# Side-chain changes in a minibinder against an adenine-specific DNA methyltransferase

Our target is a site-specific DNA methyltransferase, an enzyme that methylates adenine in DNA. The site is built mostly from loops, where aromatic rings sit among arginines and other polar residues.

Target sequence: MTAAVRARPFLKWAGGKGQLLTQIEQRLPEELIGGQIRRYVEPFIGGGAVFLHVAQRYAIEQFVLFDINRELVLAYRTIQRAVEALIVRLSELERLYYAEPPEERRAFFYRVRTRFNAGIEAIDFERFDDRWIERTAQLIFLNRTCYNGLFRTNAHSQFNVPFGRYRQPTICMGDNLQAVAAVLARARIESGDFTASAPLADRHSFFYFDPPYRPISKTARFTAYSAQRFDDAAQLRLAEFYRQLHTTGAYLLLSNSDPRNGDPEDDFFERAYAGFAIERVSASRMVNCNANRRGAISELLIANYCVNGL

We start from this 64-residue minibinder: MAKLSEFNRDDLIYIIIALLSKIFGEVDDKKEYKALSKMSKQELIALIKKMWRHYGGFTPPNPD

All structures and binding effects here are computed, not measured. Each candidate is made from, and compared with, the best design so far, which we call the reference.

## Ile23Met

With Ile23Met, in the binder's first helix, predicted affinity rises, and this candidate becomes the reference. Isoleucine rests against target Pro215 and Phe222, while methionine keeps only Phe222. The contacts don't explain the gain, though an unbranched, flexible chain may fit more easily.

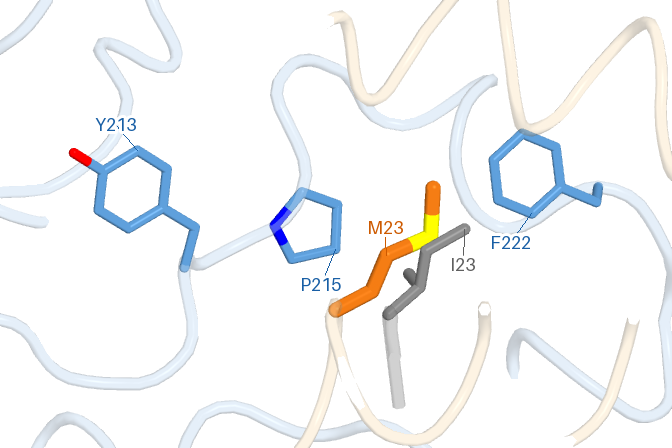
Ile23Met, with the old side chain gray, the new one orange, and target Tyr213, Pro215 and Phe222 blue. Only one of the repeated predictions is pictured each time, with dashes for its possible hydrogen bonds; the text follows the consensus of the predictions, so the two can differ.

## Lys50Tyr

Lys50Tyr, in the third helix, leaves predicted affinity about level, so the reference stands. Lysine lies against target Phe222 and hydrogen-bonds to its backbone, whereas tyrosine meets target Thr219. Binder Leu20 gains target Tyr225, but binder Arg53 approaches the similarly charged target Arg293. These effects may cancel.

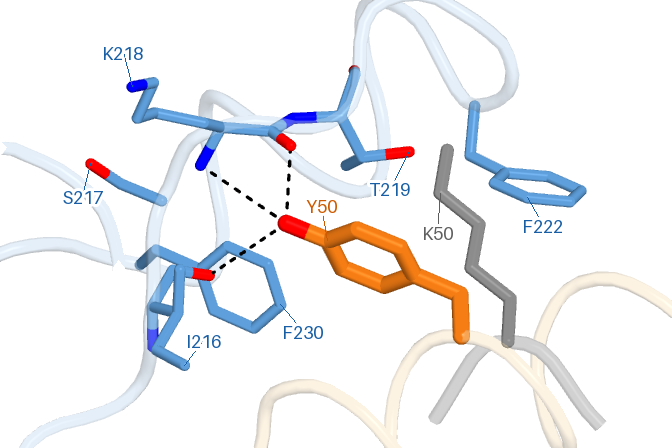
Lys50Tyr with target Thr219 and Phe222.

## Lys31Gly

In the second helix, Lys31Gly makes little difference to predicted binding and is not kept. Lysine has no stable partner on the target, and glycine only grazes target Tyr225. The binder shifts, trading some contacts for others without evident benefit.

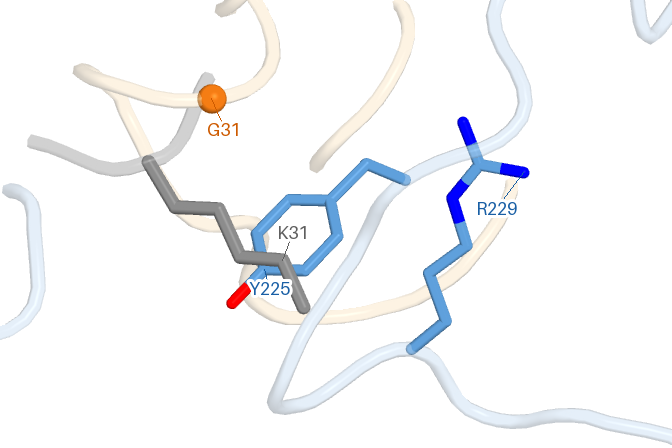
Lys31Gly with target Tyr225 and Arg229.

## Val27Gly

Val27Gly is predicted to bind far more tightly and becomes the reference. In the loop after the first helix, valine's backbone hydrogen-bonds to target Arg152; glycine merely brushes target Ser226, Ala227 and Arg229. But the binder repositions, bringing its Leu20 against target Phe222, its Ser21 into a hydrogen bond with target Arg152, and its Lys22 against target Trp13. Glycine's backbone freedom plausibly lets the helix settle into the site.

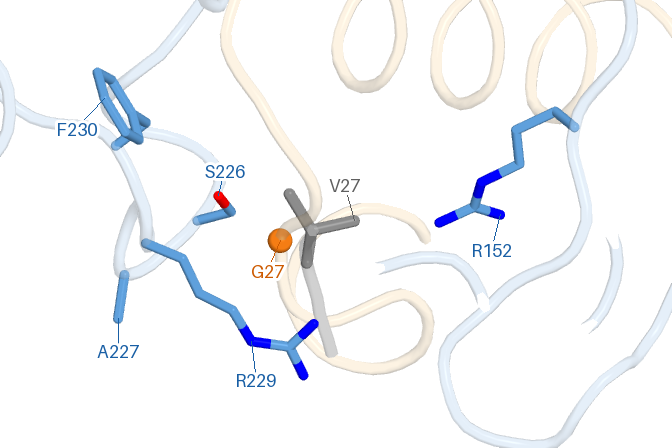
Val27Gly with target Arg152, Ser226, Ala227 and Arg229.

## Lys22Gly

With Lys22Gly, predicted affinity falls, so lysine stays. Its long chain lies against target Trp13, whereas glycine scarcely reaches target Ala14 and Arg152. The contacts just gained by binder Leu20 and Ser21 also disappear. Within a helix, glycine may cost stability as well as packing.

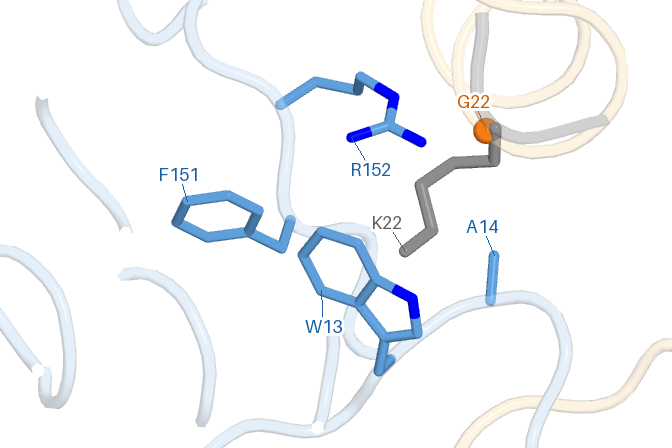
Lys22Gly with target Trp13, Ala14 and Arg152.

## Glu26Trp

Glu26Trp makes the modelled interface deteriorate sharply, and the reference is unchanged. This loop glutamate leans on target Arg229. Tryptophan keeps that contact, adds a backbone hydrogen bond there and reaches target Asn69. However, binder Leu20 and His54 lose target Phe222 and Thr219, respectively, suggesting that the bulky ring fits at the expense of packing elsewhere.

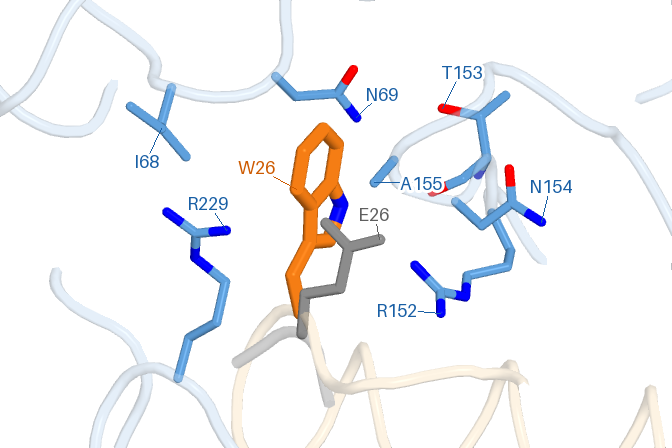
Glu26Trp with target Asn69 and Arg229.

## Phe24Arg

The Phe24Arg candidate is predicted to bind much more weakly and is set aside. At the end of the first helix, phenylalanine nestles among target Tyr213, Pro215 and Thr223. Arginine retains only Pro215 of these, although it reaches target Arg229 and makes a backbone hydrogen bond with target Phe230. A charged chain seems a poor substitute for a nonpolar ring here.

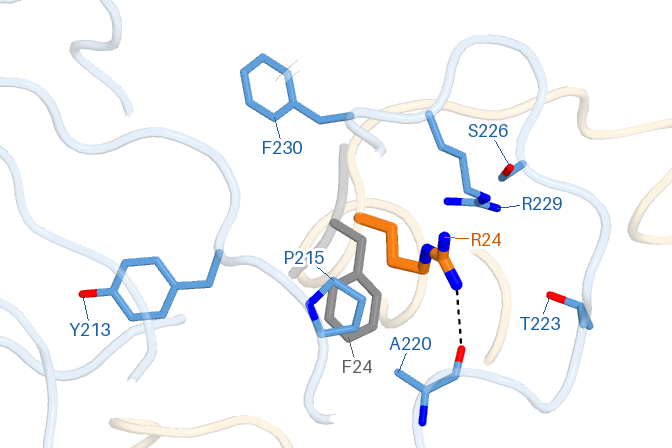
Phe24Arg with target Tyr213, Pro215, Thr223 and Arg229.

## Ala18Lys

With Ala18Lys, predicted affinity falls steeply, so alanine remains. Its methyl group, on the first helix, sits against target Arg152. Lysine stretches to target Leu150 and Val161 and hydrogen-bonds to the target backbone at Arg152 and Gln158. Yet Arg152 loses its hydrogen bond with binder Ser21 and its salt bridge with binder Asp29. The added length and positive charge probably disturb that network.

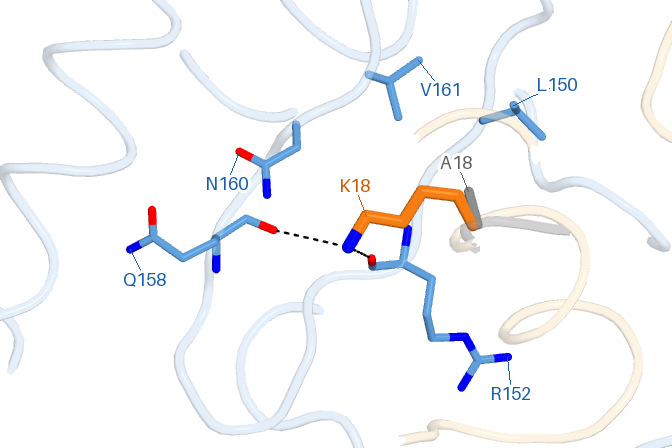
Ala18Lys with target Leu150, Arg152, Gln158 and Val161.

## Tyr55Ser

Tyr55Ser, just beyond the third helix, is predicted to bind more weakly and is dropped. Tyrosine contacts target Tyr213, Ile216 and Thr219, hydrogen-bonding to Thr219 and the Ile216 backbone. Serine only skims target Ile297. It still has a hydroxyl, but apparently lacks the reach and surface that the ring provides.

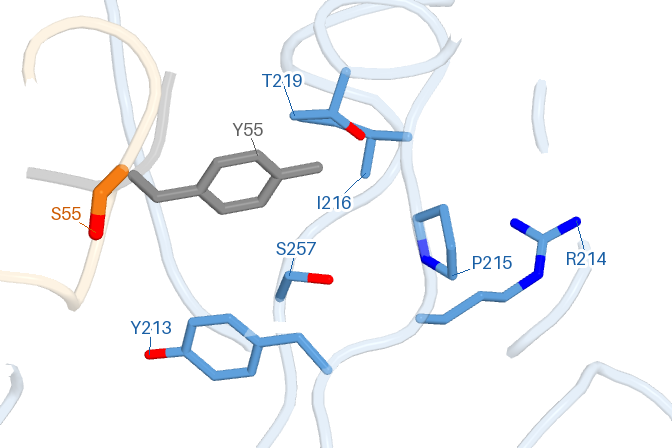
Tyr55Ser with target Tyr213, Ile216 and Thr219.

## Glu32Leu

After Glu32Leu, in the second helix, the modelled interface deteriorates, and the reference holds. Glutamate touches target Tyr225 and Ser226 and hydrogen-bonds to the serine. Leucine keeps only Tyr225, and some packing elsewhere is lost. This spot appears to suit a polar side chain.

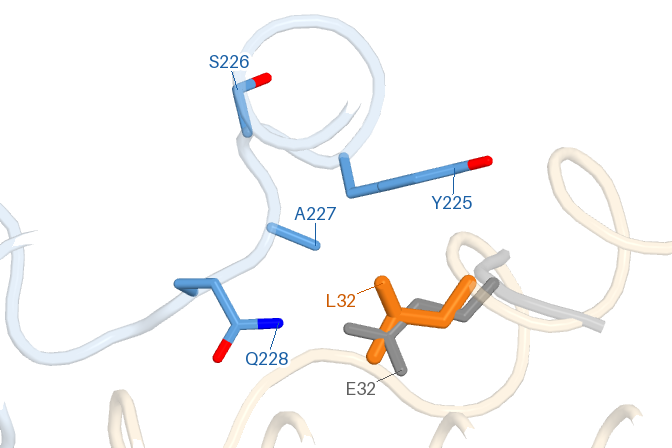
Glu32Leu with target Tyr225 and Ser226.

## Met23Ile

Met23Ile restores the starting residue, and predicted affinity falls, so methionine stays. Both residues make a backbone hydrogen bond with target Tyr213, but with isoleucine, neighboring binder Phe24 loses its packing against that tyrosine. Both comparisons at this position suggest that branching near the backbone hinders the fit.

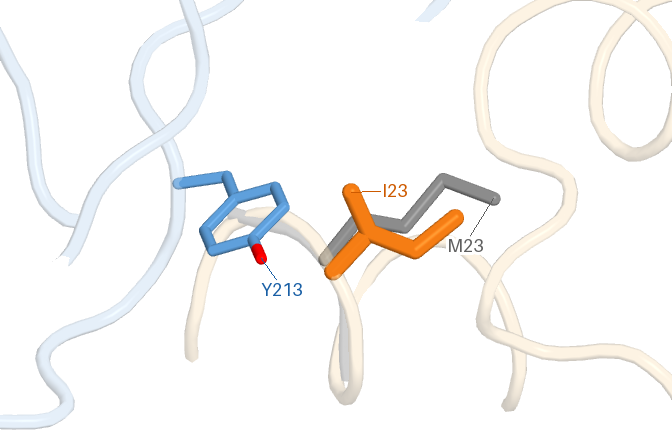
Met23Ile with target Tyr213.

## Phe24His

Phe24His is predicted to bind more weakly and is not carried forward. Histidine preserves the contacts with target Pro215 and Thr223 and adds a backbone hydrogen bond with target Phe230. At target Tyr213, packing gives way to a hydrogen bond to the backbone. As with arginine, new polar bonds seem not to repay the loss of phenylalanine's nonpolar surface.

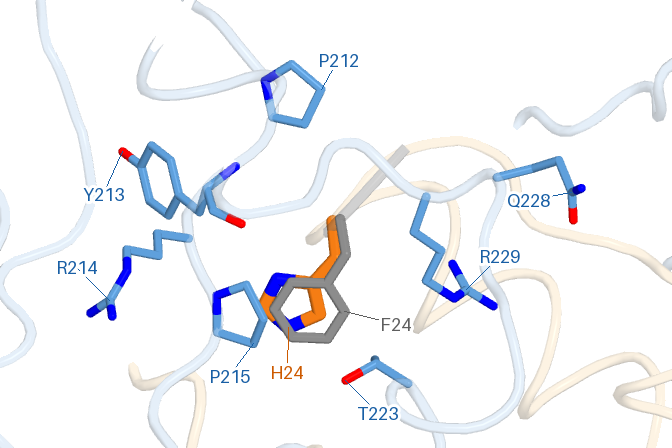
Phe24His with target Tyr213, Pro215 and Thr223.

## Met1Gln + Met51Ile + Gly56Pro

With Met1Gln + Met51Ile + Gly56Pro, the modelled interface improves, and the reference takes on all three changes. At the binder's N-terminus, glutamine keeps methionine's contacts with target Tyr147 and Tyr166 and adds a hydrogen bond to the latter. In the third helix, Ile51 gives up methionine's contact with target Phe222. In the following loop, Pro56 rests on target Ile297, which glycine hardly reaches. Binder Lys22 also gains a hydrogen bond to the backbone of target Phe151. Because the changes arrive together, we cannot credit any one of them.

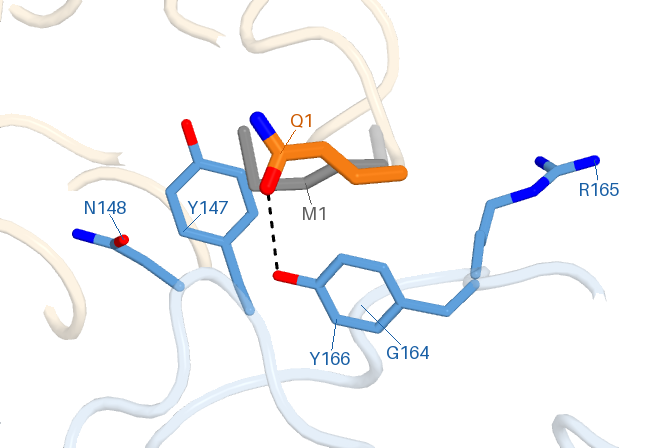
Met1Gln with target Tyr147 and Tyr166.

## Phe7Gln + Phe24Tyr + Pro60Leu

Phe7Gln + Phe24Tyr + Pro60Leu is predicted to bind far more weakly, and none of these changes is kept. In the binder's opening loop, Gln7 retains target Tyr147 but loses Pro162. Binder Tyr24 keeps phenylalanine's contacts, adding target Thr223 and a hydrogen bond to target Thr219. In the binder's tail, Leu60 only grazes target Asn148, against which proline sits. Hydrogen bonds from binder Ala2 and Lys22 also vanish. Lost loop packing may contribute, but the individual effects cannot be separated.

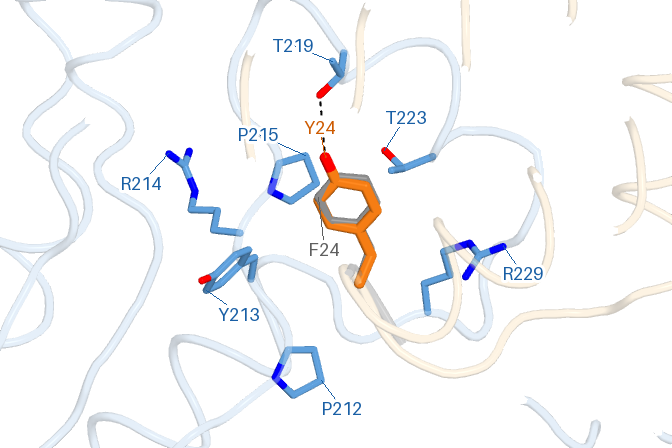
Phe24Tyr with target Tyr213, Pro215, Thr219 and Thr223.

## Met1Gln + Ile23Met + Val27Gly + Met51Ile + Gly56Pro

The best design of the series carries these five changes and is predicted to bind far more tightly than the start, with a confidently modelled interface.

Final sequence: QAKLSEFNRDDLIYIIIALLSKMFGEGDDKKEYKALSKMSKQELIALIKKIWRHYPGFTPPNPD

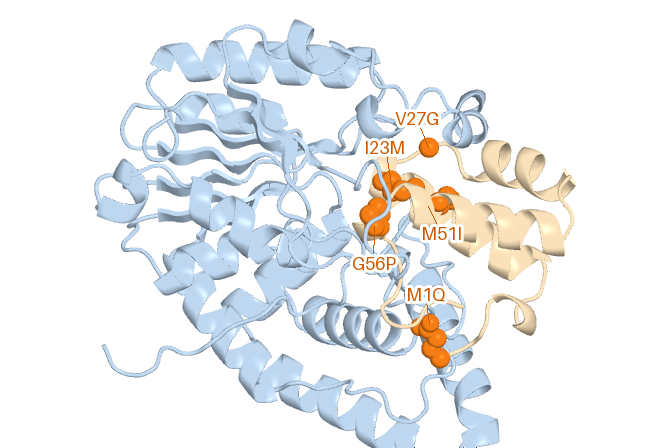
The final complex, with the target pale blue, the binder pale orange and side chains that differ from the start as orange spheres.

So what does this target want from a binder? The predictions favor aromatic rings at binder positions 24 and 55, phenylalanine and tyrosine respectively, around target Tyr213, with unbranched methionine at 23 and glycine at 27. Around target Arg152, they favor a small residue at binder position 18, leaving room for binder Ser21 and Asp29 to make polar contacts. They also prefer the binder's long Lys22 and acidic Glu26 and Glu32. Binder Phe7 and Ile15 supply nonpolar packing on target Tyr147 and Pro162, though neither is tested alone, and binder Gln1, Ile51 and Pro56 are supported only as a group.

The predictions argue against lysine at 18, arginine or histidine at 24, a bulky ring at 26, leucine at 32, and trimming the side chain at 22 or 55. A new local contact can coincide with losses elsewhere, so each change is best judged across the whole modelled interface.